The site addressed here, on the bacterial small ribosomal subunit protein uS17, poses a problem of mixed chemistry. Strands bearing aliphatic, aromatic and charged side chains lie beside a loop and a short C-terminal helix, so a binder must cover nonpolar surface while finding partners for the polar groups around it. The starting binder was an 84-residue helical miniprotein.

Target sequence: MAETTNTPETSHRKELIGLVVSTKMQKTIVVQVERQKSHAMYGRVISRRKRFYAHDEEQTAHIGDYVRIEETRPLSKLKRWKLAEVLRRSALAPEVQEAAS

Starting binder sequence: SPEADEEFLEAALDLAMFLFMNYPEEEAAREFISAVRRAKAVRDLRRVVRDFVRKYPDVKLSEEEIRELLRLGIRYYRAWKRRQ

Predicted starting complex, target first:
């Protein structure tokens, strides 16, 4: 008798912390995540920044906020993340929102 | 102007990222930004950075990181002043 599983097991969801750099899309935030700060004393300092699209159903995150996003089942072809928590608001948030509007 | 707004946005977000990566307390970031805004000229920003770094000695920035903070501070200051 073979065991059956009706739902794929999802055991690990990745989380990223970054800065909201755009909220121009409805219920979608663009989050910039920095992979490394500084590397080696003999090498060039290389900062790798990557942008992720995350779902923000209640539109609670604003440009200039630091957020945690978590991996989710794809909501669309390009959107595989959702807003998990707004960690804190940057002191620059009001001005960056004005500049972006 | 749209170009001034985009320059400001880029400068402010780059500074915000640096402060977040190195200074976990929001009060430190607010203090730095306030001190930069109070500067009378770009030349005063070297002192602003030195005073700020000294005030938070538990944050160990390298010389390169201190220069980067100064660069980011100057860029932010110039962009912010143009929008005033």
């Amino acid at each position: 008798m073979a065991e059956t599983t009706n739902t794929p097991e999802t055991s690990h969801r990745k989380e990223l912390i970054g800065l909201v750099v755009s909220t121009k899309m409805q219920k979608t935030i663009v989050v910039q995540v920095e992979r490394q700060k500084s590397h080696a004393m003999y090498g060039r300092v290389i900062s790798r920044r990557k942008r992720f699209y995350a779902h923000d159903e209640e539109q609670t995150a604003h440009i200039g906020d630091y957020v945690r996003i978590e991996e989710t089942r794809p909501l669309s072809k390009l959107k595989r993340w959702k807003l998990a928590e707004v960690l804190r608001r940057s002191a620059l948030a009001p001005e960056v929102q004005e500049a972006a509007s | 102007s749209p170009e001034a707004d985009e320059e400001f946005l880029e400068a402010a977000l780059d500074l915000a990222m640096f402060l977040f990566m190195n200074y976990p307390e929001e009060e430190a970031a607010r203090e730095f930004i306030s001190a930069v805004r109070r500067a009378k000229a770009v030349r005063d920003l070297r002192r602003v950075v030195r005073d700020f770094v000294r005030k938070y000695p538990d944050v160990k920035l390298s010389e390169e990181e201190i220069r980067e903070l100064l660069r980011l501070g100057i860029r932010y200051y110039r962009a912010w002043k143009r929008r005033q």

All structures and binding outcomes below were computed, and only experiments could confirm them. Each mutant changed one binder residue and was compared with the baseline, the best design up to that point.

## Mutant 1: N22->H

Binder N22, in the first helix, hydrogen-bonded to target K37. N22->H left predicted binding essentially unchanged and was not kept. Histidine found no stable partner, while contacts elsewhere were both gained and lost, suggesting that the bond to K37 was dispensable.

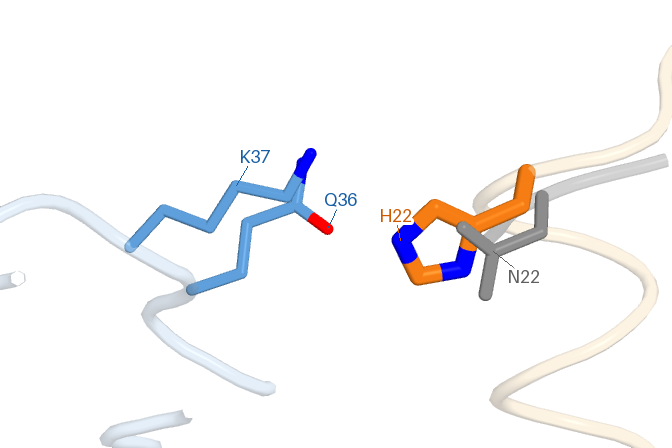
N22->H near target Q36 and K37, with the old side chain in gray, the new one in orange and target residues in blue. Each close-up shows one of several predicted models, with close polar atoms joined by dashes; the text counts only contacts that most of the models share.

## Mutant 2: M17->V

M17, also in the binder's first helix, rested against target L19. M17->V was a poorer predicted binder and was dropped. The complex could not be modelled reliably; short, branched valine may lack methionine's reach, and it also suits a helix less well.

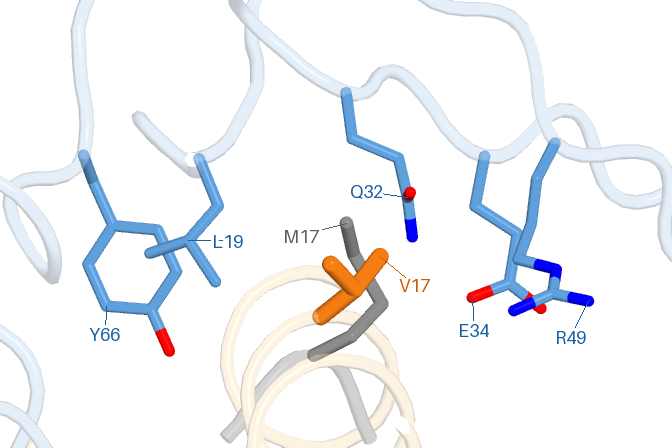
M17->V with target L19, Q32, E34, R49 and Y66.

## Mutant 3: L13->R

Binder L13, one helical turn earlier, lay against target L19, V21, I63 and V96. L13->R was predicted to weaken binding severely and was rejected. No dependable binding arrangement emerged, plausibly because this nonpolar patch could not compensate for burying a charge.

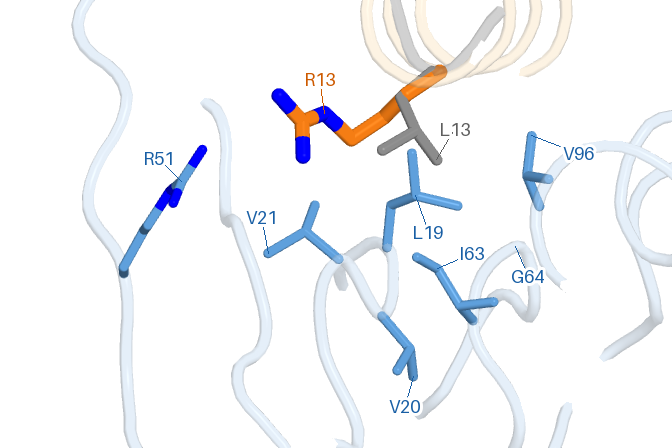
L13->R laid onto the earlier design's pose, with target L19, V21, I63 and V96.

## Mutant 4: D14->L

The neighboring binder residue, D14, formed a salt bridge with target R49. D14->L underperformed badly in silico and was discarded. Its placement on the target was uncertain, but leucine cannot pair with arginine, and losing that charge pair was the likely cost.

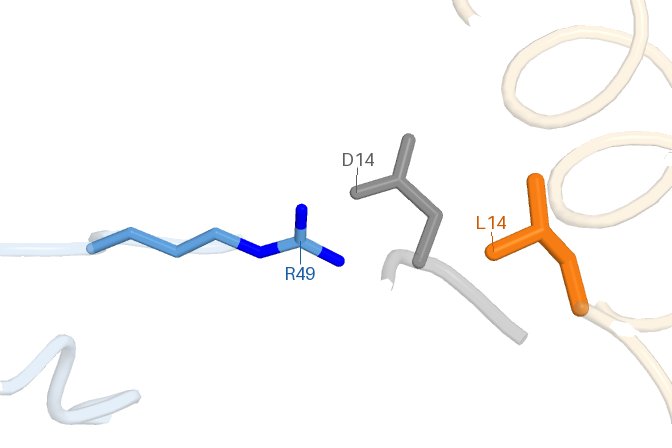
D14->L laid onto the earlier design's pose, beside target R49.

## Mutant 5: R30->F

R30, in the binder's second helix, touched target A91. With R30->F the modelled interface deteriorated, so arginine stayed. The mutant had no well-defined docking position, and the modest original contact did not explain the loss.

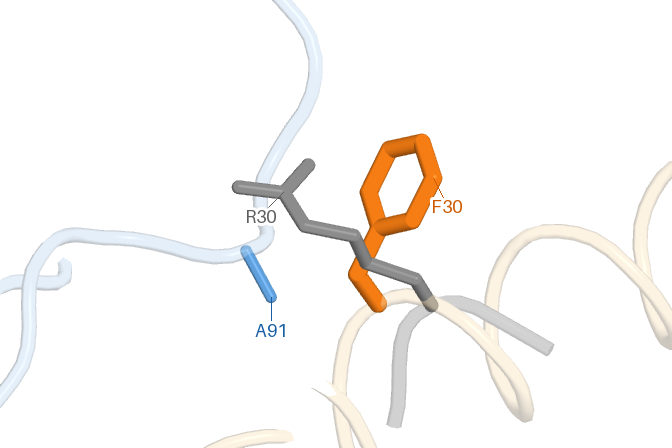
R30->F beside target A91.

## Mutant 6: D5->L

Near the binder's N-terminus, D5 only grazed target A99. D5->L was predicted to weaken binding and was set aside. The model did not settle on a trustworthy complex. A large nonpolar side chain may be ill suited to this peripheral position.

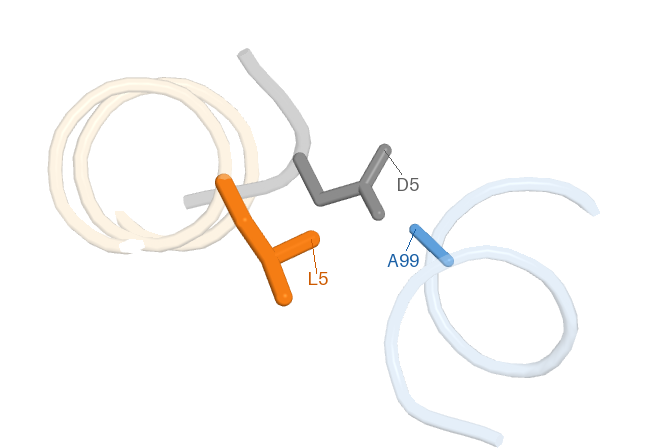
D5->L beside target A99.

## Mutant 7: D5->S

D5->S altered the same binder residue at the fringe of target A99. It performed on a par with the baseline in silico and was not adopted. Serine also just brushed A99, although binder Y23 and E65 lost polar contacts with target R88 and K37, respectively. A small polar residue apparently sufficed here, charged or not.

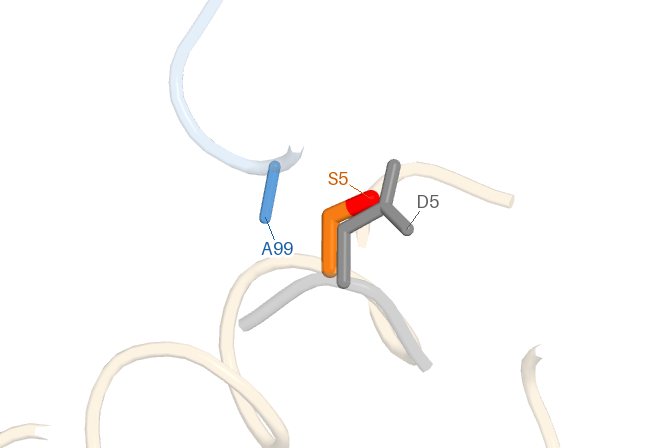
D5->S beside target A99.

## Mutant 8: A16->Q

Binder A16, in the first helix, hydrogen-bonded through its backbone to target Y66. A16->Q was a better predicted binder and became the baseline.

Glutamine hydrogen-bonded to target S90 and to the backbones of G64, A91 and L92, while lying along S90 and A91. Binder M17 gained contact with target Y66, F20 with L19, and D5 with A99, whereas some nonpolar contacts with target V96 and L92 lapsed. The amide, both a donor and an acceptor, probably helped by linking a target strand to the adjacent loop through groups that alanine could not engage.

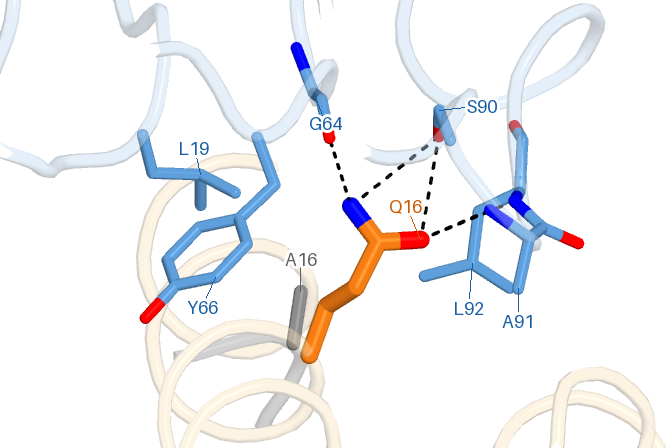
A16->Q among target G64, Y66, S90, A91 and L92.

## Mutant 9: Q16->N

Q16->N shortened the binder side chain that now connected target G64 with S90, A91 and L92. The mutant was a far poorer predicted binder, and glutamine was retained. No reliable complex was obtained. Asparagine carries the same amide with one methylene less, so the network probably depended on reach as well as chemistry.

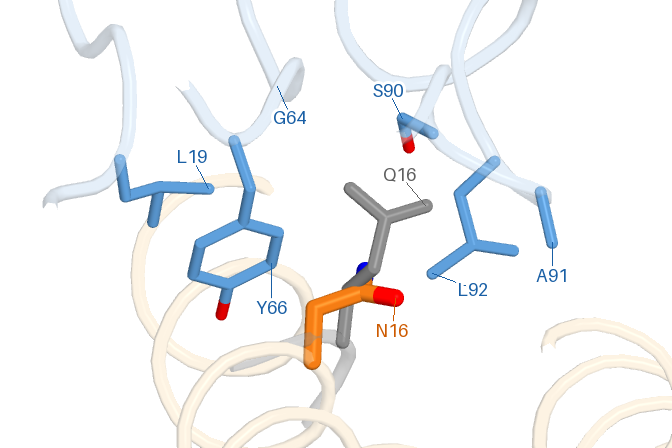
Q16->N among target G64, S90, A91 and L92.

## Mutant 10: M17->R

In this baseline, binder M17 spanned target L19, E34 and Y66. With M17->R the modelled interface deteriorated sharply, and the change was abandoned. Arginine still touched L19 but no longer E34 or Y66, and it brought positive charge close to target R49. Repulsion and poorer packing probably outweighed small gains elsewhere.

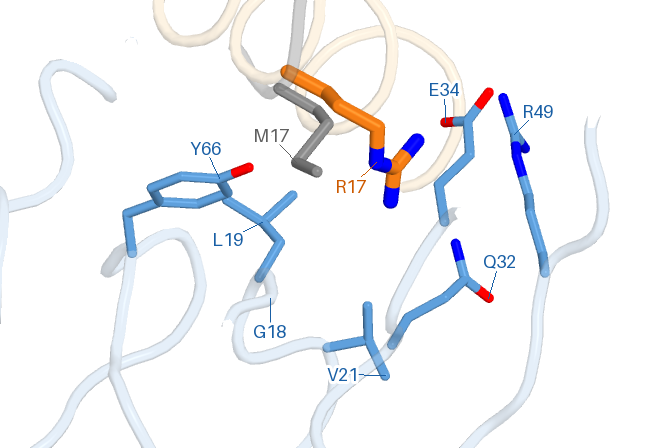
M17->R with target L19, E34, R49 and Y66.

## Mutant 11: M17->V

M17->V was tried again, now with binder Q16 present and methionine contacting target L19, E34 and Y66. It fell far short of the baseline in silico and was not kept. Valine only skimmed L19 and E34. Together with the arginine result, this suggested a need for a side chain both long and uncharged.

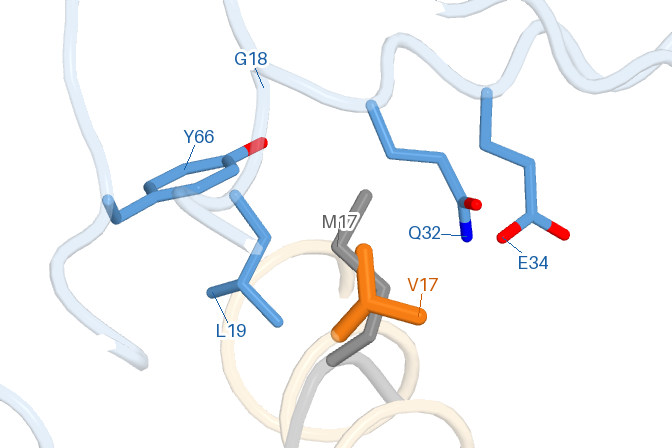
M17->V with target L19, E34 and Y66.

## Mutant 12: P24->V

P24, in the loop after the binder's first helix, made marginal contact with target R88. P24->V was predicted to weaken binding greatly and was rejected. Its binding geometry was unresolved. So light a contact could hardly explain this; proline may instead have shaped the loop that presented backbone groups to R88.

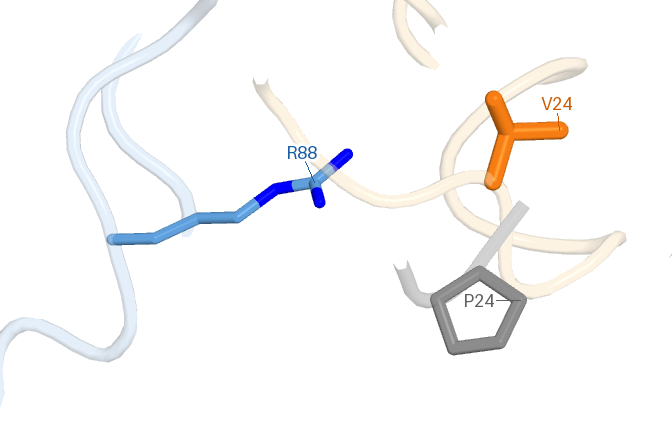
P24->V beside target R88.

## Mutant 13: M21->R

Binder M21, late in the first helix, leaned on target E34. M21->R was neither a better nor a poorer predicted binder, so methionine remained. Arginine lay against target Q36 and hydrogen-bonded to it, without forming a salt bridge to E34. One contact seems to have been traded for another of similar value.

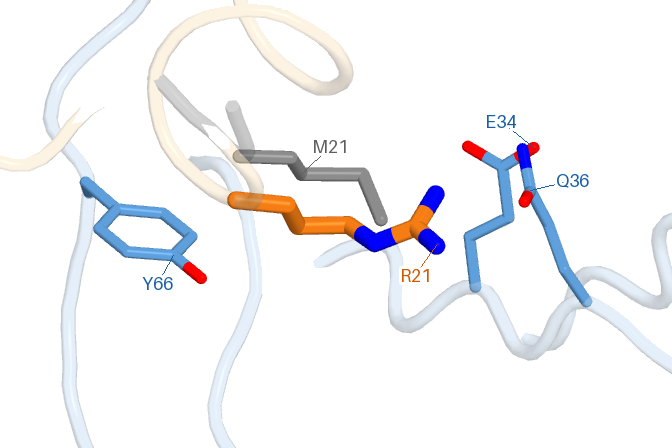
M21->R with target E34, Q36 and Y66.

## Mutant 14: L13->A

Binder L13 now sat against target L19 and V21. L13->A was a much poorer predicted binder and was dropped. Alanine scarcely reached either residue, and binder Q16 lost its bond to the target G64 backbone. The underfilled patch may thus have disturbed the neighboring polar network too.

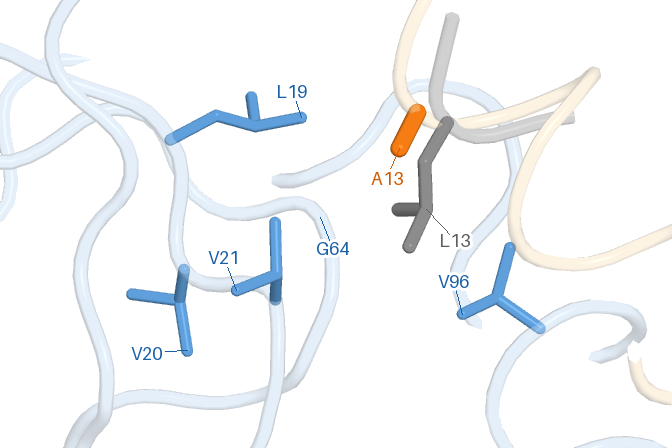
L13->A with target L19, V21 and G64.

## Mutant 15: L13->Y

L13->Y put an aromatic ring in place of the binder leucine covering target L19 and V21. The modelled interface deteriorated markedly, and the baseline stood. The mutant could not be positioned with confidence; tyrosine was perhaps too bulky, or its hydroxyl too polar, for this spot.

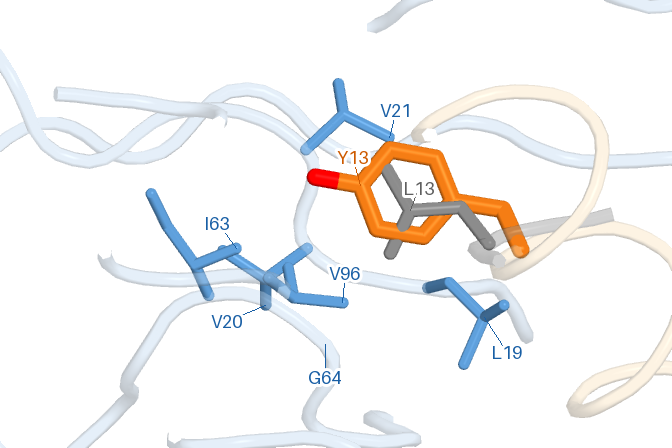
L13->Y with target L19, V21, I63 and V96.

## Mutant 16: L13->V

L13->V substituted a smaller aliphatic residue at the same binder contact with target L19 and V21. It underperformed by a wide margin in silico and was discarded. Valine kept L19 but lost V21, and new contacts elsewhere did not compensate. Across the substitutions at this position, leucine's size and shape appeared to matter along with its hydrophobicity.

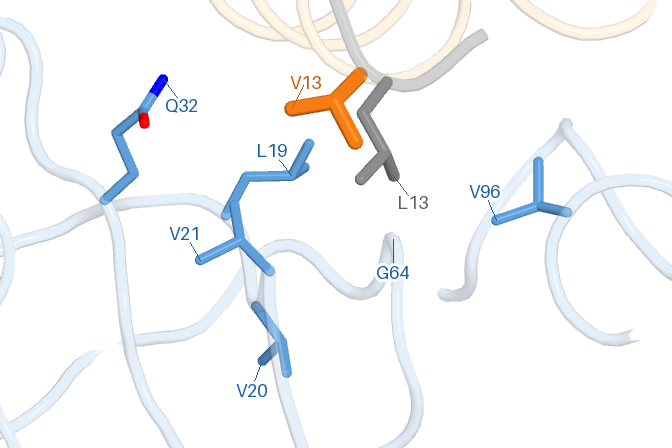
L13->V with target L19, V20 and V21.

## Mutant 17: F20->V

Binder F20, in the first helix, nestled against target L19, Y66 and R88, and its backbone hydrogen-bonded to R88. F20->V was predicted to weaken binding substantially and was not adopted. Valine still met Y66 and R88 but lost L19 and the hydrogen bond, while binder M17 lost Y66. The broad ring probably filled this junction and helped seat its neighbors.

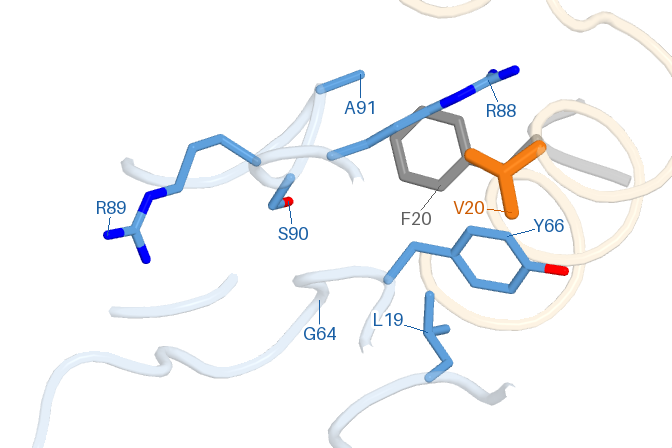
F20->V with target L19, Y66 and R88.

## Mutant 18: W80->R

W80, in the binder's fourth helix, made only glancing contact with target E95 in this baseline. W80->R outperformed it in silico and was carried forward with Q16. Arginine formed a salt bridge with E95, and binder A12 and L13 gained contacts with target L92 and I63, respectively. A flexible cation likely suited this acidic part of the target helix better than an indole did.

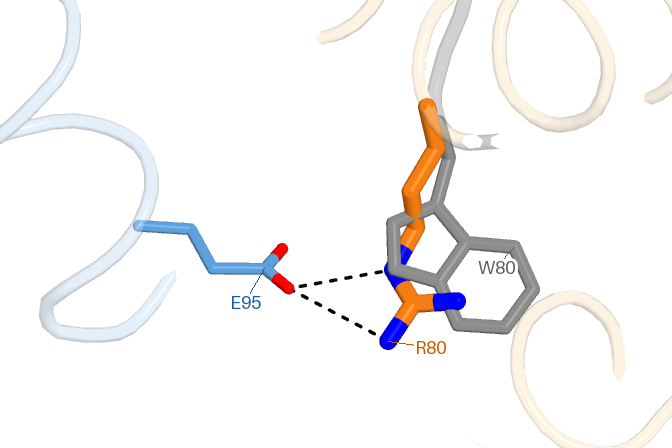
W80->R beside target E95.

## Mutant 19: P57->S

P57 lay in a binder loop and had no persistent contact with the target. P57->S was predicted to strengthen binding and joined the baseline. Serine had no lasting target partner either, so the contacts did not explain the gain; an effect on the binder's own conformation was possible.

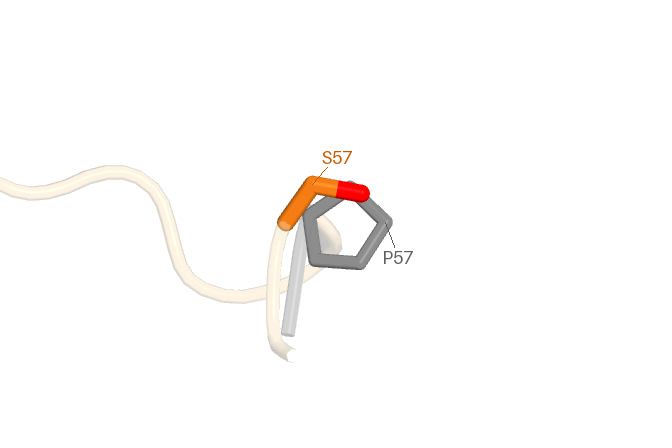
P57->S with the old binder laid onto the new pose and no target residue close enough to be drawn.

## What the predictions favor

The best design overall combined A16->Q/W80->R/P57->S. It was a far better predicted binder than the starting design, and its interface was modelled with confidence.

Final binder sequence: SPEADEEFLEAALDLQMFLFMNYPEEEAAREFISAVRRAKAVRDLRRVVRDFVRKYSDVKLSEEEIRELLRLGIRYYRARKRRQ

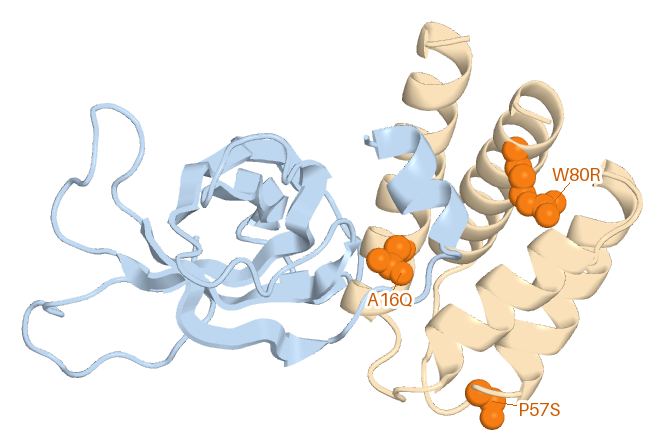
The whole final complex, with the target in pale blue, the binder in pale orange and side chains that differ from the start as orange spheres.

The predictions favor an interface carried mainly by the binder's first helix. Against the target's strands, they call for leucine at binder position 13 to cover L19 and V21, a long uncharged methionine at 17 to span L19, E34 and Y66, and a broad phenylalanine at 20 between L19, Y66 and R88. Glutamine at 16 supplies an amide with enough reach to link target G64 to the S90–L92 loop.

Around this core, the predictions favor complementary charges: binder D14 opposite target R49, and binder R80, alongside R37, opposite target E95. They also support keeping binder P24 in the loop facing target R88, and, for less clear reasons, R30 and S57. Binder positions 21 and 22 accepted the polar replacements tried, and position 5 accepted serine.

The changes to avoid, by these predictions, are shorter side chains at binder positions 13, 16, 17 and 20, arginine or tyrosine at 13, positive charge at 17 near target R49, and bulky hydrophobic replacements at 5, 14 and 30.